User: The target is an RNA-binding S4 domain-containing protein from Alphaproteobacteria, possibly just one domain of it, and the binder is a nanobody.

Target sequence: MKAGQLRLDKWLWFARFARTRSLAARLVGDGHVRINGKRAEAPAKGVCVGDVVTVAAAHATMSVRILALGERRGPAPEARRLYADLSAPDAAGDSNPDASPDHSLESL

Starting nanobody: EVQLLESGGGEVQPGGSLRLSCAASGFTFSDHDMSWYRQAPGKQREWVSTIEADGTTYYAESVKGRFTISRDNAKNTLYLQMSSLRAEDTAVYYCAKEKEYGGIFIGPGNIYWGQGTLVTVKP

Structure prediction before any mutation:
């Protein structure tokens, strides 16, 4: 992996979007994750600080900006420092991952 | 439905000890990370400690060496052993579990909380 990059699946696991690394990889491989608006092609796709990652799970969609790549999967407060939350969780279970990041950031 | 019920709070003198318990139901306890949080009067709720499903533990700096988190998977119970208690440890203590669906978490603000148990360290 190039300097300043981390695998997408590993980062998702470090940031605690998935309970296990294998679930993170499956989430990416099933087409539920976008990087900067584009669907990720492989779990090993590299991510960098500043990238916007969107996760469209069956029960929620989250968009976040990567603030740090991390060195390990730590507890929740450590994981929370790896990103800035750009969206509210969708508790209704209706996933719509195509909301524009630019619109979600303006005026706020 | 996830339910978390804390107990074991009470009044204690400085330097004293208490053990908090949290009875958990509505999910496979042994598969999930569990946490303690606390909220002192007039302050925001703060993270205290986490124990992962595999037994790995983490502590806030303010409680390291004084508090011990543990779990009993056979009883679906989370514990917090508190020792060398100080006035600043006075707070309502909450058992916590992050909301998830199929192992996918839906964000940091989505936490199941217990009702809390009050710990008071008398002057």
């Amino acid at each position: 992996m190039k300097a300043g990059q981390l695998r997408l699946d590993k980062w998702l696991w470090f940031a605690r979007f998935a309970r296990t690394r294998s679930l993170a990889a499956r989430l990416v491989g099933d087409g539920h994750v976008r990087i900067n608006g584009k669907r990720a092609e492989a779990p090993a796709k590299g991510v960098c600080v500043g990238d916007v990652v969107t996760v469209a799970a069956a029960h929620a969609t989250m968009s976040v900006r990567i603030l740090a790549l991390g060195e390990r999967r730590g507890p929740a407060p450590e994981a929370r420092r790896l990103y800035a939350d750009l969206s509210a969780p969708d508790a209704a279970g209706d996933s719509n991952p195509d909301a524009s990041p630019d619109h979600s950031l303006e005026s706020l | 439905e996830v339910q978390l019920l804390e107990s074991g709070g009470g009044e204690v003198q400085p330097g004293g000890s208490l053990r908090l318990s949290c009875a958990a139901s509505g999910f496979t306890f042994s598969d999930h990370d569990m946490s303690w949080y606390r909220q002192a009067p007039g302050k925001q709720r703060e993270w205290v400690s986490t124990i992962e499903a595999d037994g790995t533990t983490y502590y806030a700096e303010s409680v390291k060496g004084r508090f011990t988190i543990s779990r009993d998977n056979a009883k679906n119970t989370l514990y917090l052993q508190m020792s060398s208690l100080r006035a600043e440890d006075t707070a309502v203590y909450y058992c916590a579990k992050e909301k998830e669906y199929g192992g996918i978490f839906i964000g940091p603000g989505n936490i199941y909380w217990g009702q809390g148990t009050l710990v008071t360290v008398k002057p």

What site does the nanobody cover?

Expert: Every structure and outcome here is a computed prediction, with no binding measurements behind it. Numbering is sequential along each chain and follows no antibody scheme.

The site combines arginines with nonpolar patches. Binder D33 and E52 form salt bridges with target R16 and R73, while framework W47 rests on target P75 and P77. CDR3 runs along target F17 to R19 and reaches L27, H59 and A60. Each mutant is compared with the reference, the best design so far.

User: Binder Y58, in CDR2, lies against target R72, G74 and P75 and hydrogen-bonds to the R73 backbone. Does Y58I weaken binding?

Expert: Yes, it is predicted to. The mutant cannot be placed reliably on the target. A branched side chain probably covers this loop less well than a flat ring.

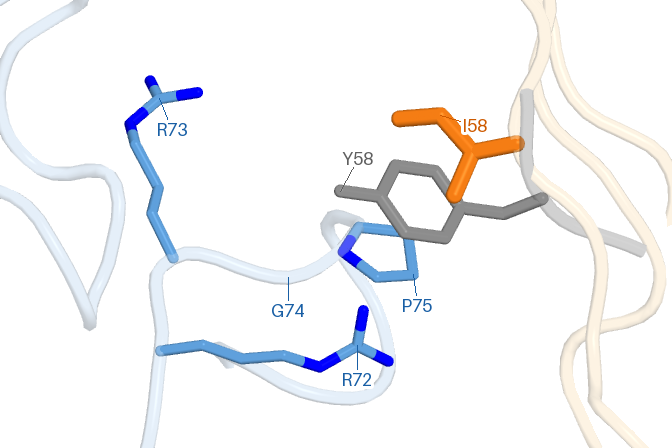
Y58I is shown with target R72, R73, G74 and P75, with the old side chain gray, the new one orange and target residues blue. In every panel, a dashed line is a polar contact in that particular model; the text goes by what most predictions agree on, which may be fewer bonds.

User: Binder P108, in CDR3, grazes target M62, R80, Y83 and D85. Does P108D favour or disfavour binding?

Expert: Neither, in the prediction. The aspartate forms a salt bridge with target R80 but sits near negatively charged D85. Binder E52 also loses its bridge to target R73, and Y58 its contact with G74, so gains and losses may cancel.

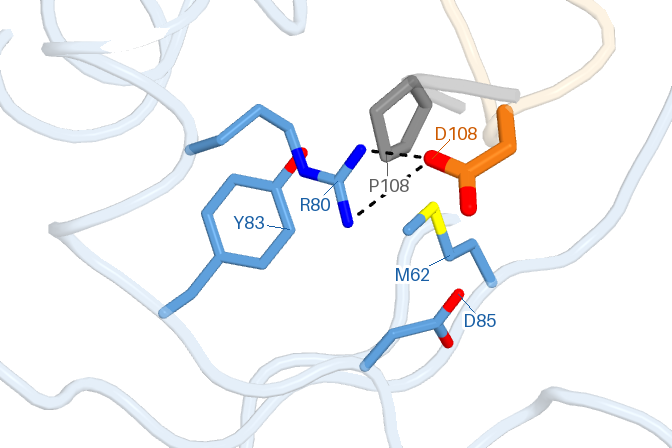
P108D is shown with target M62, R80, Y83 and D85.

User: How does Y58G, which removes the binder's ring from target R72 to P75, affect affinity?

Expert: Predicted affinity decreases, and no dependable binding geometry emerges. Glycine has no side chain, so it presumably leaves that loop uncovered.

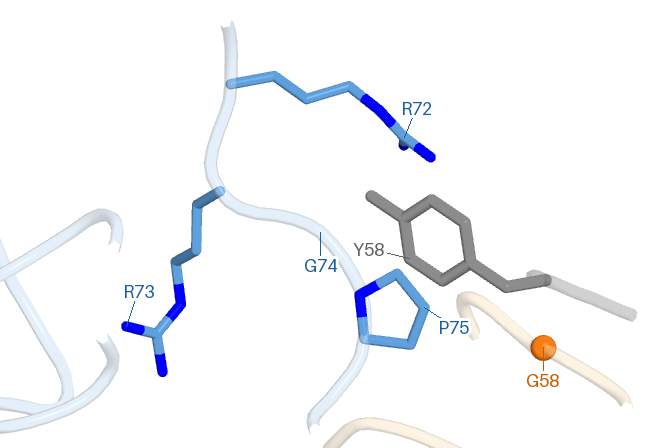
Y58G is shown with target R72 through P75.

User: Binder F105, in CDR3, contacts target F17, A18 and R19, with a backbone hydrogen bond to F17. Does F105W outperform the reference?

Expert: No, it is predicted to underperform, and its placement is uncertain. The larger indole may not fit while the two backbones stay paired.

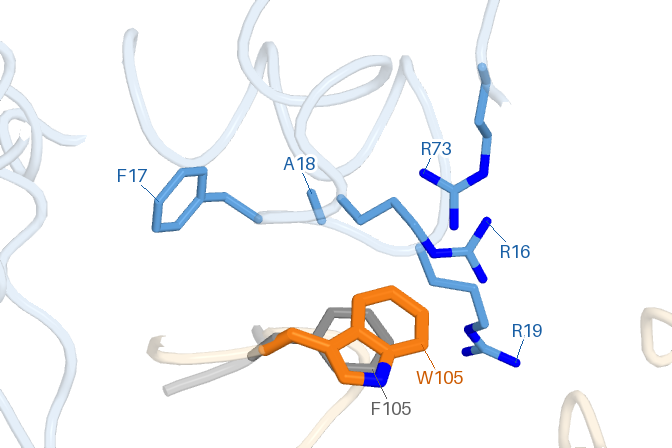
F105W is shown with target R16 through R19 and R73.

User: Nearby, binder G103 shares a backbone hydrogen bond with target R19. Does G103Y weaken binding?

Expert: Yes, modelled binding is weaker, with no trustworthy arrangement of the complex. This close approach may depend on glycine's small size or its backbone freedom.

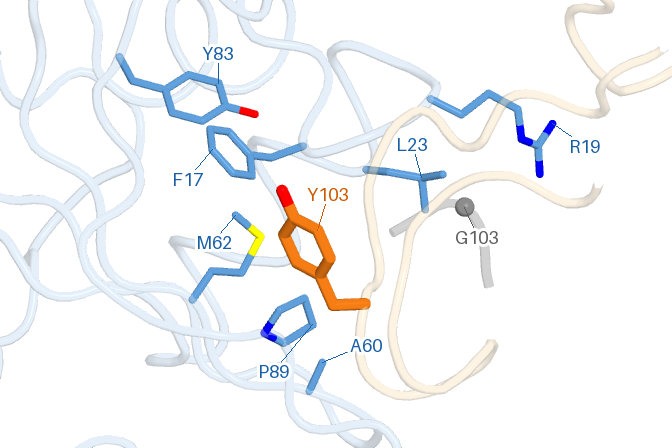
G103Y is laid onto the reference pose, near target F17, R19, L23 and M62.

User: Binder I104 nestles against target A18 and L27. Comment on whether I104F favours binding.

Expert: It disfavours binding in the prediction, and the new contacts are unresolved. Both side chains are hydrophobic, so the likely problem is fitting a larger, rigid ring against this patch.

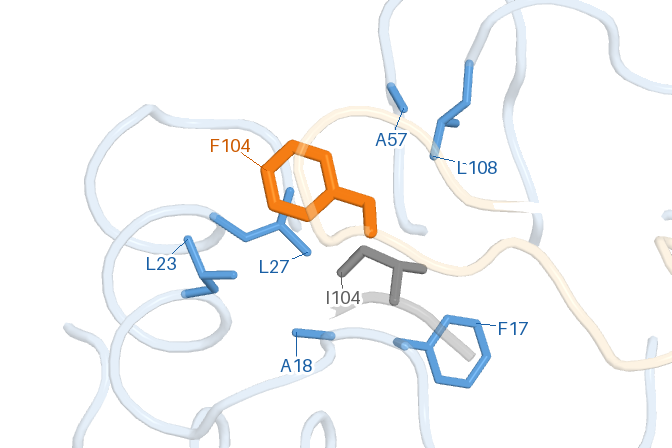
I104F is shown with target F17, A18, L23 and L27.

User: Binder G102, also in CDR3, only brushes target L23. Evaluate the effect of G102E on affinity.

Expert: There is no discernible effect on computed affinity. Glutamate likewise just skims L23 and finds no charged partner, which may be why it adds nothing.

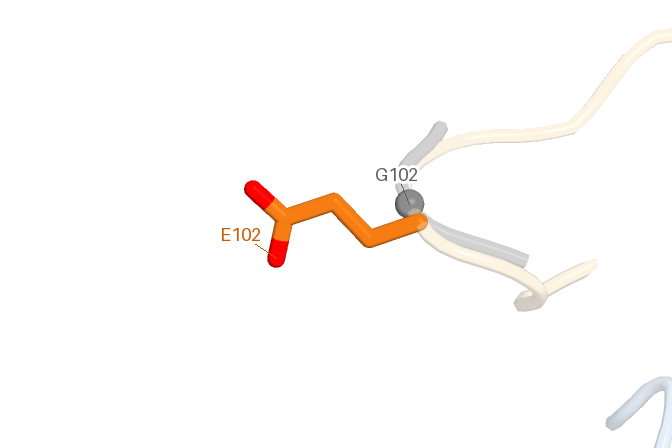
G102E is shown with the old binder laid onto the new pose and no target residue close enough to draw.

User: Returning to binder P108 and its light contacts with target M62, R80, Y83 and D85, does P108N outperform the reference?

Expert: No, predicted performance is on par. The nanobody shifts, asparagine grazes target M62 and D85, and binder E52 loses its bridge to target R73. The position seems peripheral enough to tolerate small polar residues.

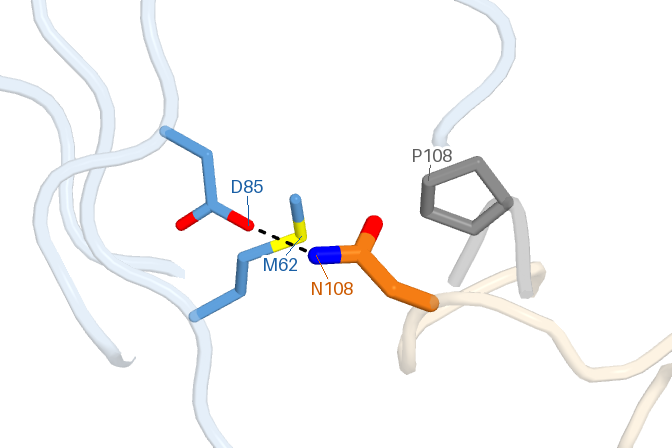
P108N is shown with target M62 and D85, the old binder laid onto the new pose.

User: Does F105D, replacing the binder ring that lies along target F17 to R19, weaken binding?

Expert: Yes, the predicted loss is large, and no reliable complex emerges. Aspartate probably sacrifices nonpolar packing and is costly to shield from water. Together with F105W, this suggests that both size and hydrophobicity matter here.

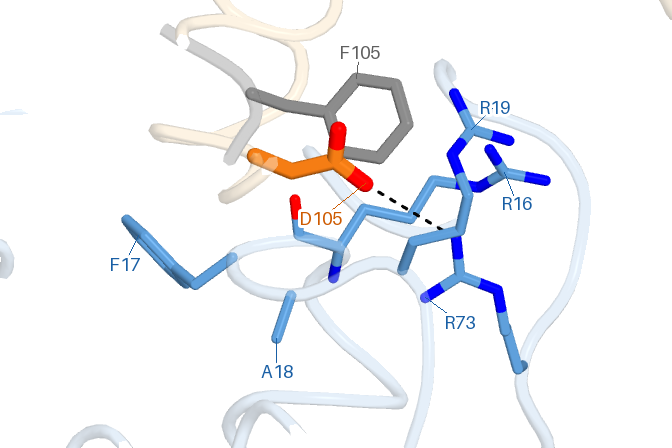
F105D is shown with target R16 through R19 and R73.

User: Binder T57, in CDR2, has no lasting target contact. Does T57I favour or disfavour binding?

Expert: It is expected to do neither. Isoleucine also fails to engage the target, which probably explains the indifference. The starting design remains the reference.

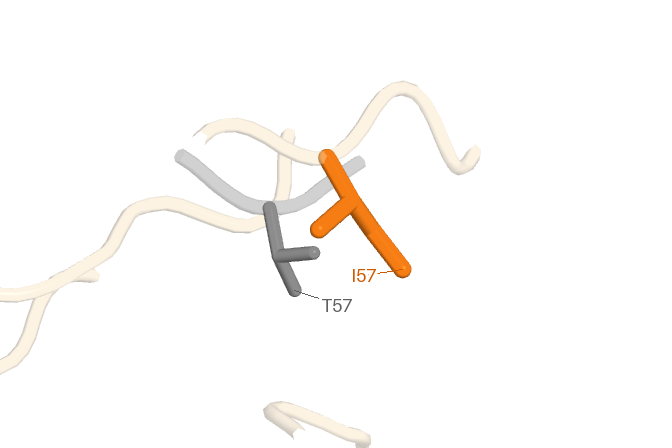
T57I is shown with no target residue close enough to draw.

User: Binder E100, in CDR3, also lacks a consistent partner on the target. What does E100D do to affinity?

Expert: Predicted affinity increases, and this mutant becomes the reference. The nanobody shifts and D100 forms a salt bridge with target R19. Binder H32 gains a hydrogen bond to that arginine, and binder P108 settles against target M62. The charge is unchanged, so the shorter side chain may simply position it better.

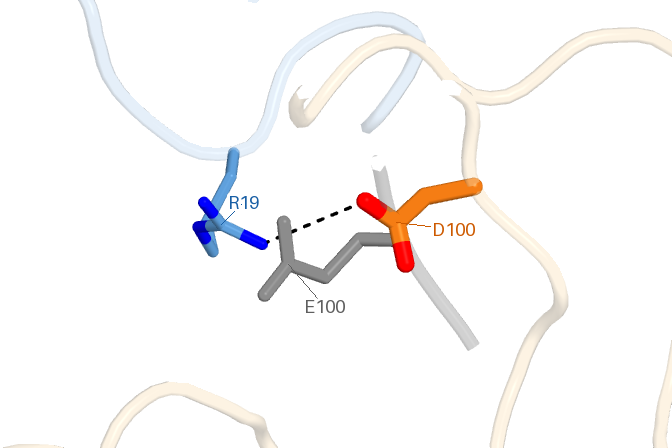
E100D is shown with target R19.

User: In this reference, binder Y58 covers target R72 to P75, and CDR3's Y101 touches the target's terminal L108. Does Y58R+Y101T outperform it?

Expert: No, it is predicted to underperform badly, with no credible placement. Arginine may be repelled by target R72 and R73, and threonine offers less packing surface, but their effects cannot be separated.

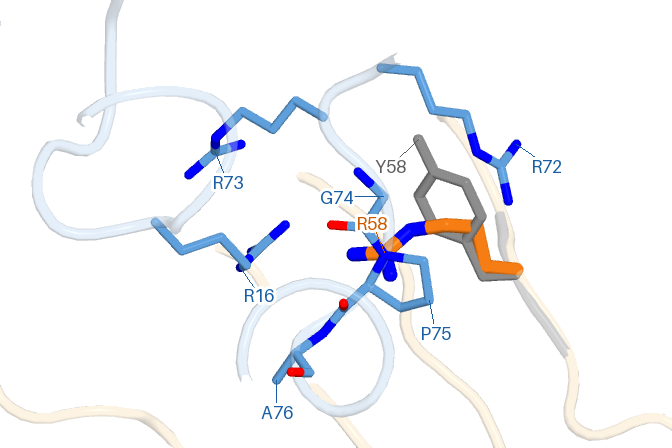
Y58R is laid onto the reference pose beside target R16 and R72 through A76.

User: Y58K+D100I replaces that same binder ring and the aspartate paired with target R19. Does it weaken binding?

Expert: Yes, modelled binding is far weaker, and the new contacts cannot be assigned. Adding a positive charge and removing a negative one plausibly suits this arginine-rich site poorly, though neither substitution can be blamed alone.

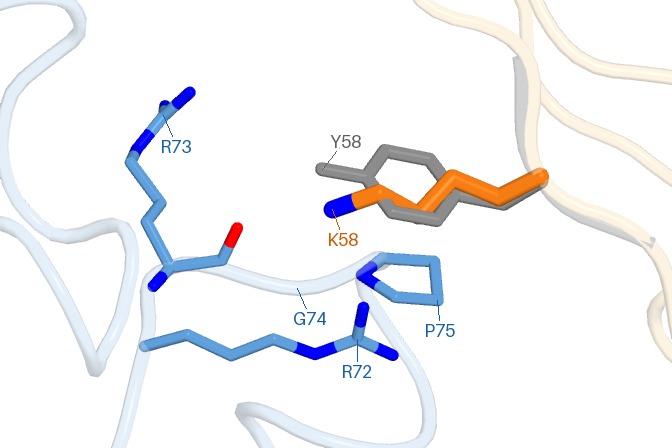
Y58K is laid onto the reference pose beside target R72 through P75.

User: Binder I111, in CDR3, makes no persistent target contact. Comment on whether I111F favours binding.

Expert: It is predicted to be neutral, so it is not kept. The ring brushes target A76, while binder H32 and D100 lose their links to target R19. The contacts do not explain why those losses cost nothing apparent.

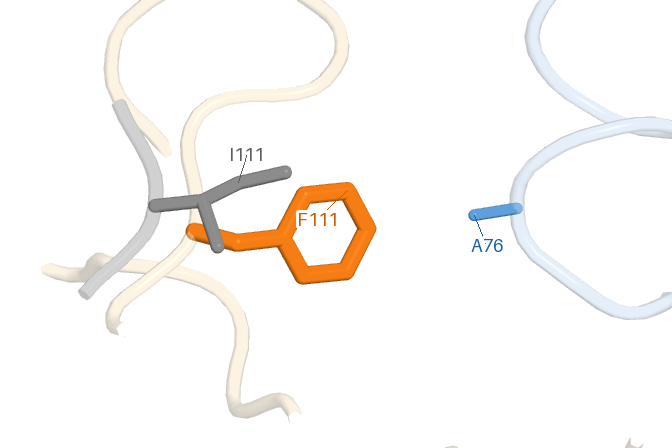
I111F is shown with target A76.

User: Evaluate G102L, at the binder glycine that skims target L23.

Expert: Computed affinity falls sharply, and the complex is poorly defined. Bulk alone is an unlikely explanation, since glutamate is tolerated in the starting design. Leucine's branching or the shifted pose after E100D could matter, but the cause is unclear.

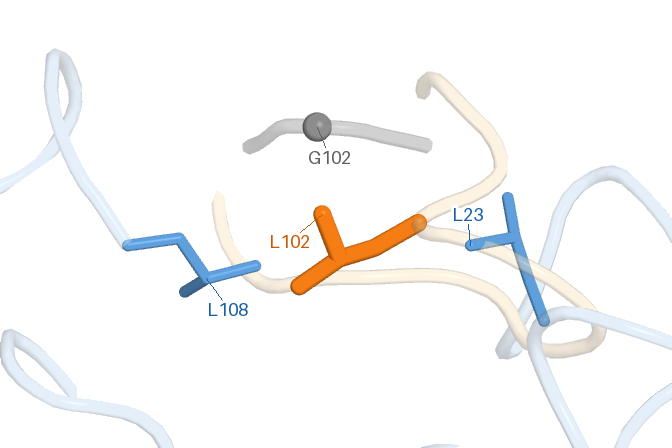
G102L is laid onto the reference pose near target L23 and L108.

User: Binder G107, in CDR3, makes only glancing contact with target M62. Does G107L outperform the reference?

Expert: No, it underperforms in the prediction. Leucine presses against M62 and the nanobody shifts, bringing binder I104 onto target L23 and binder F105 onto target L27 and V55. However, target R19 loses its bonds to binder H32, D100 and G103. The added packing apparently fails to repay those polar interactions.

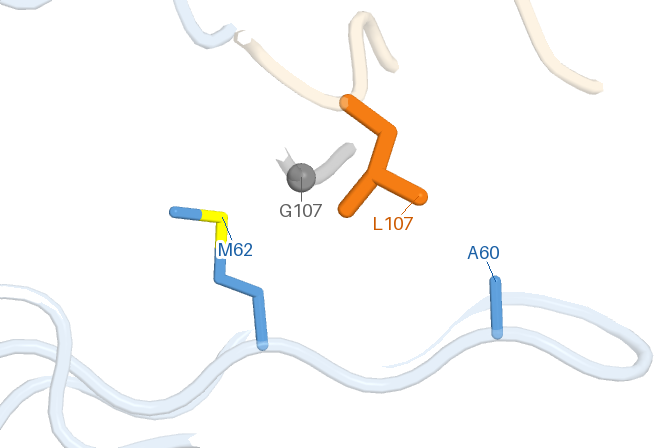
G107L is shown with target A60 and M62.

User: Binder Y58 still rests on target R72, G74 and P75 and hydrogen-bonds to the R73 backbone. Does Y58F weaken binding?

Expert: No, it strengthens predicted binding and joins E100D in the reference. Phenylalanine keeps the packing without the hydrogen bond, and target R19 now bonds to the backbone of binder D31 in place of H32. The ring seems to be what matters, and the hydroxyl may not repay the cost of leaving water.

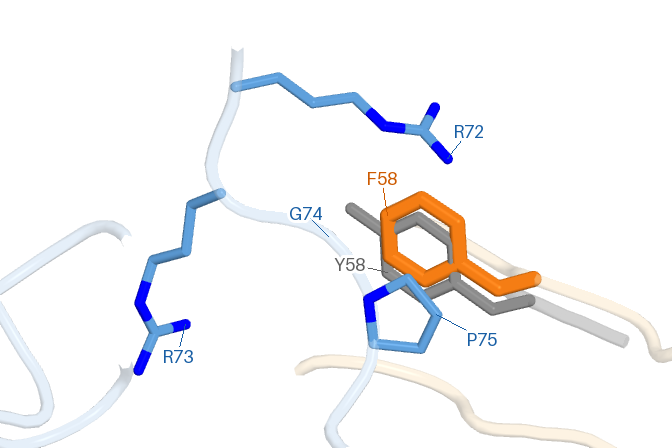
Y58F is shown with target R72 through P75.

User: Binder E52, in CDR2, forms salt bridges with target R16 and R73, while binder I111 has no stable partner. Does E52Y+I111F favour or disfavour binding?

Expert: It favours binding in the prediction, and both substitutions are carried forward. Y52 hydrogen-bonds to target R16 and the backbone of R73 and G74, while F111 grazes target A76. As the pose shifts, binder T50 meets target P75, binder I104 meets target H59, and binder F58 leaves target G74. Tyrosine is the likelier contributor, since I111F alone is neutral in an earlier reference, but the two may cooperate.

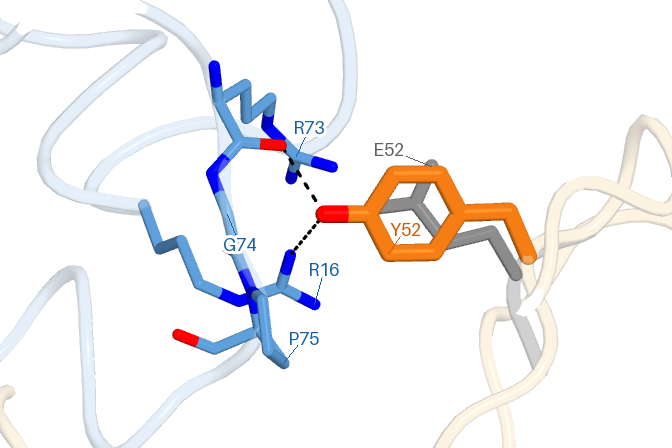
E52Y is shown with target R16, R73, G74 and P75.

User: Binder F58 now lies against target R72 and P75. How does F58N affect affinity?

Expert: Predicted affinity drops steeply, so the reference stands. Asparagine hydrogen-bonds to target R72, and binder F111 settles onto target A76. But the ring's packing disappears, as do the contacts of binder T50 with target P75 and binder Y52 with target R16. A hydrogen bond seems a poor replacement for aromatic surface here.

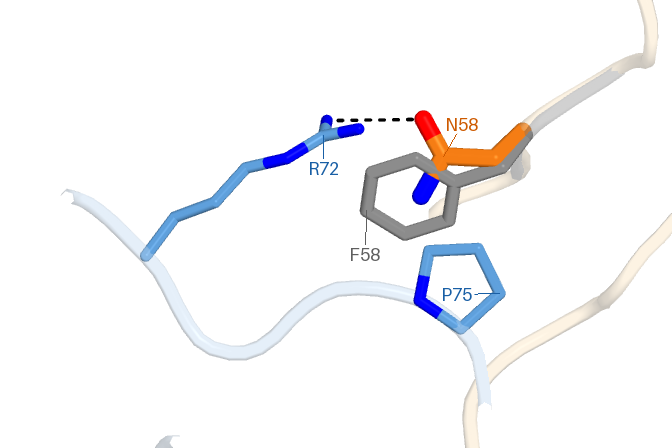
F58N is shown with target R72 and P75, the old binder laid onto the new pose.

User: Which design is best overall?

Expert: It is E52Y+Y58F+E100D+I111F, which has a confidently modelled interface and is predicted to bind far better than the start.

Final sequence: EVQLLESGGGEVQPGGSLRLSCAASGFTFSDHDMSWYRQAPGKQREWVSTIYADGTTFYAESVKGRFTISRDNAKNTLYLQMSSLRAEDTAVYYCAKEKDYGGIFIGPGNFYWGQGTLVTVKP

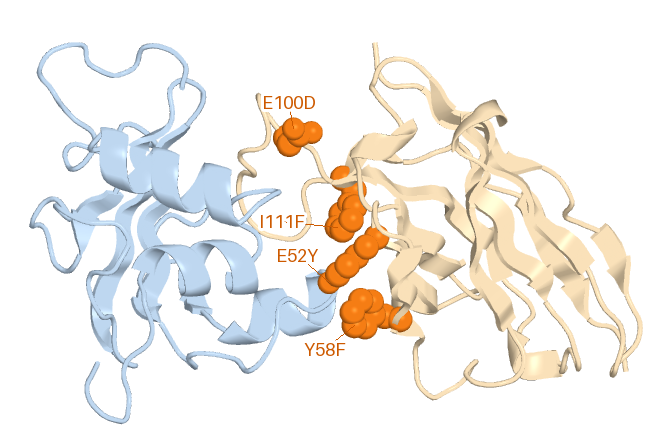
The final complex is shown with the target pale blue, the binder pale orange and side chains that differ from the start as orange spheres.

User: What does this target want from a binder?

Expert: The predictions favour aromatic cover for the target's R72 to P77 stretch: phenylalanine at binder position 58, alongside W47, and a hydrogen-bonding tyrosine at 52, at least when paired with F111.

They also favour well-placed acids. In the final complex, binder D33 pairs with target R16 and R73, and binder E98 with R16. Aspartate is preferred to glutamate at binder position 100, although its bridge to target R19 is not evident in the final interface.

In CDR3, they favour glycine at 103, isoleucine at 104 and phenylalanine at 105, preserving backbone bonds to target F17 and R19 and packing around A18 and L27. They argue against enlarging those binder residues, putting aspartate at 105, placing leucine at 102 or 107, or giving up the ring at 58.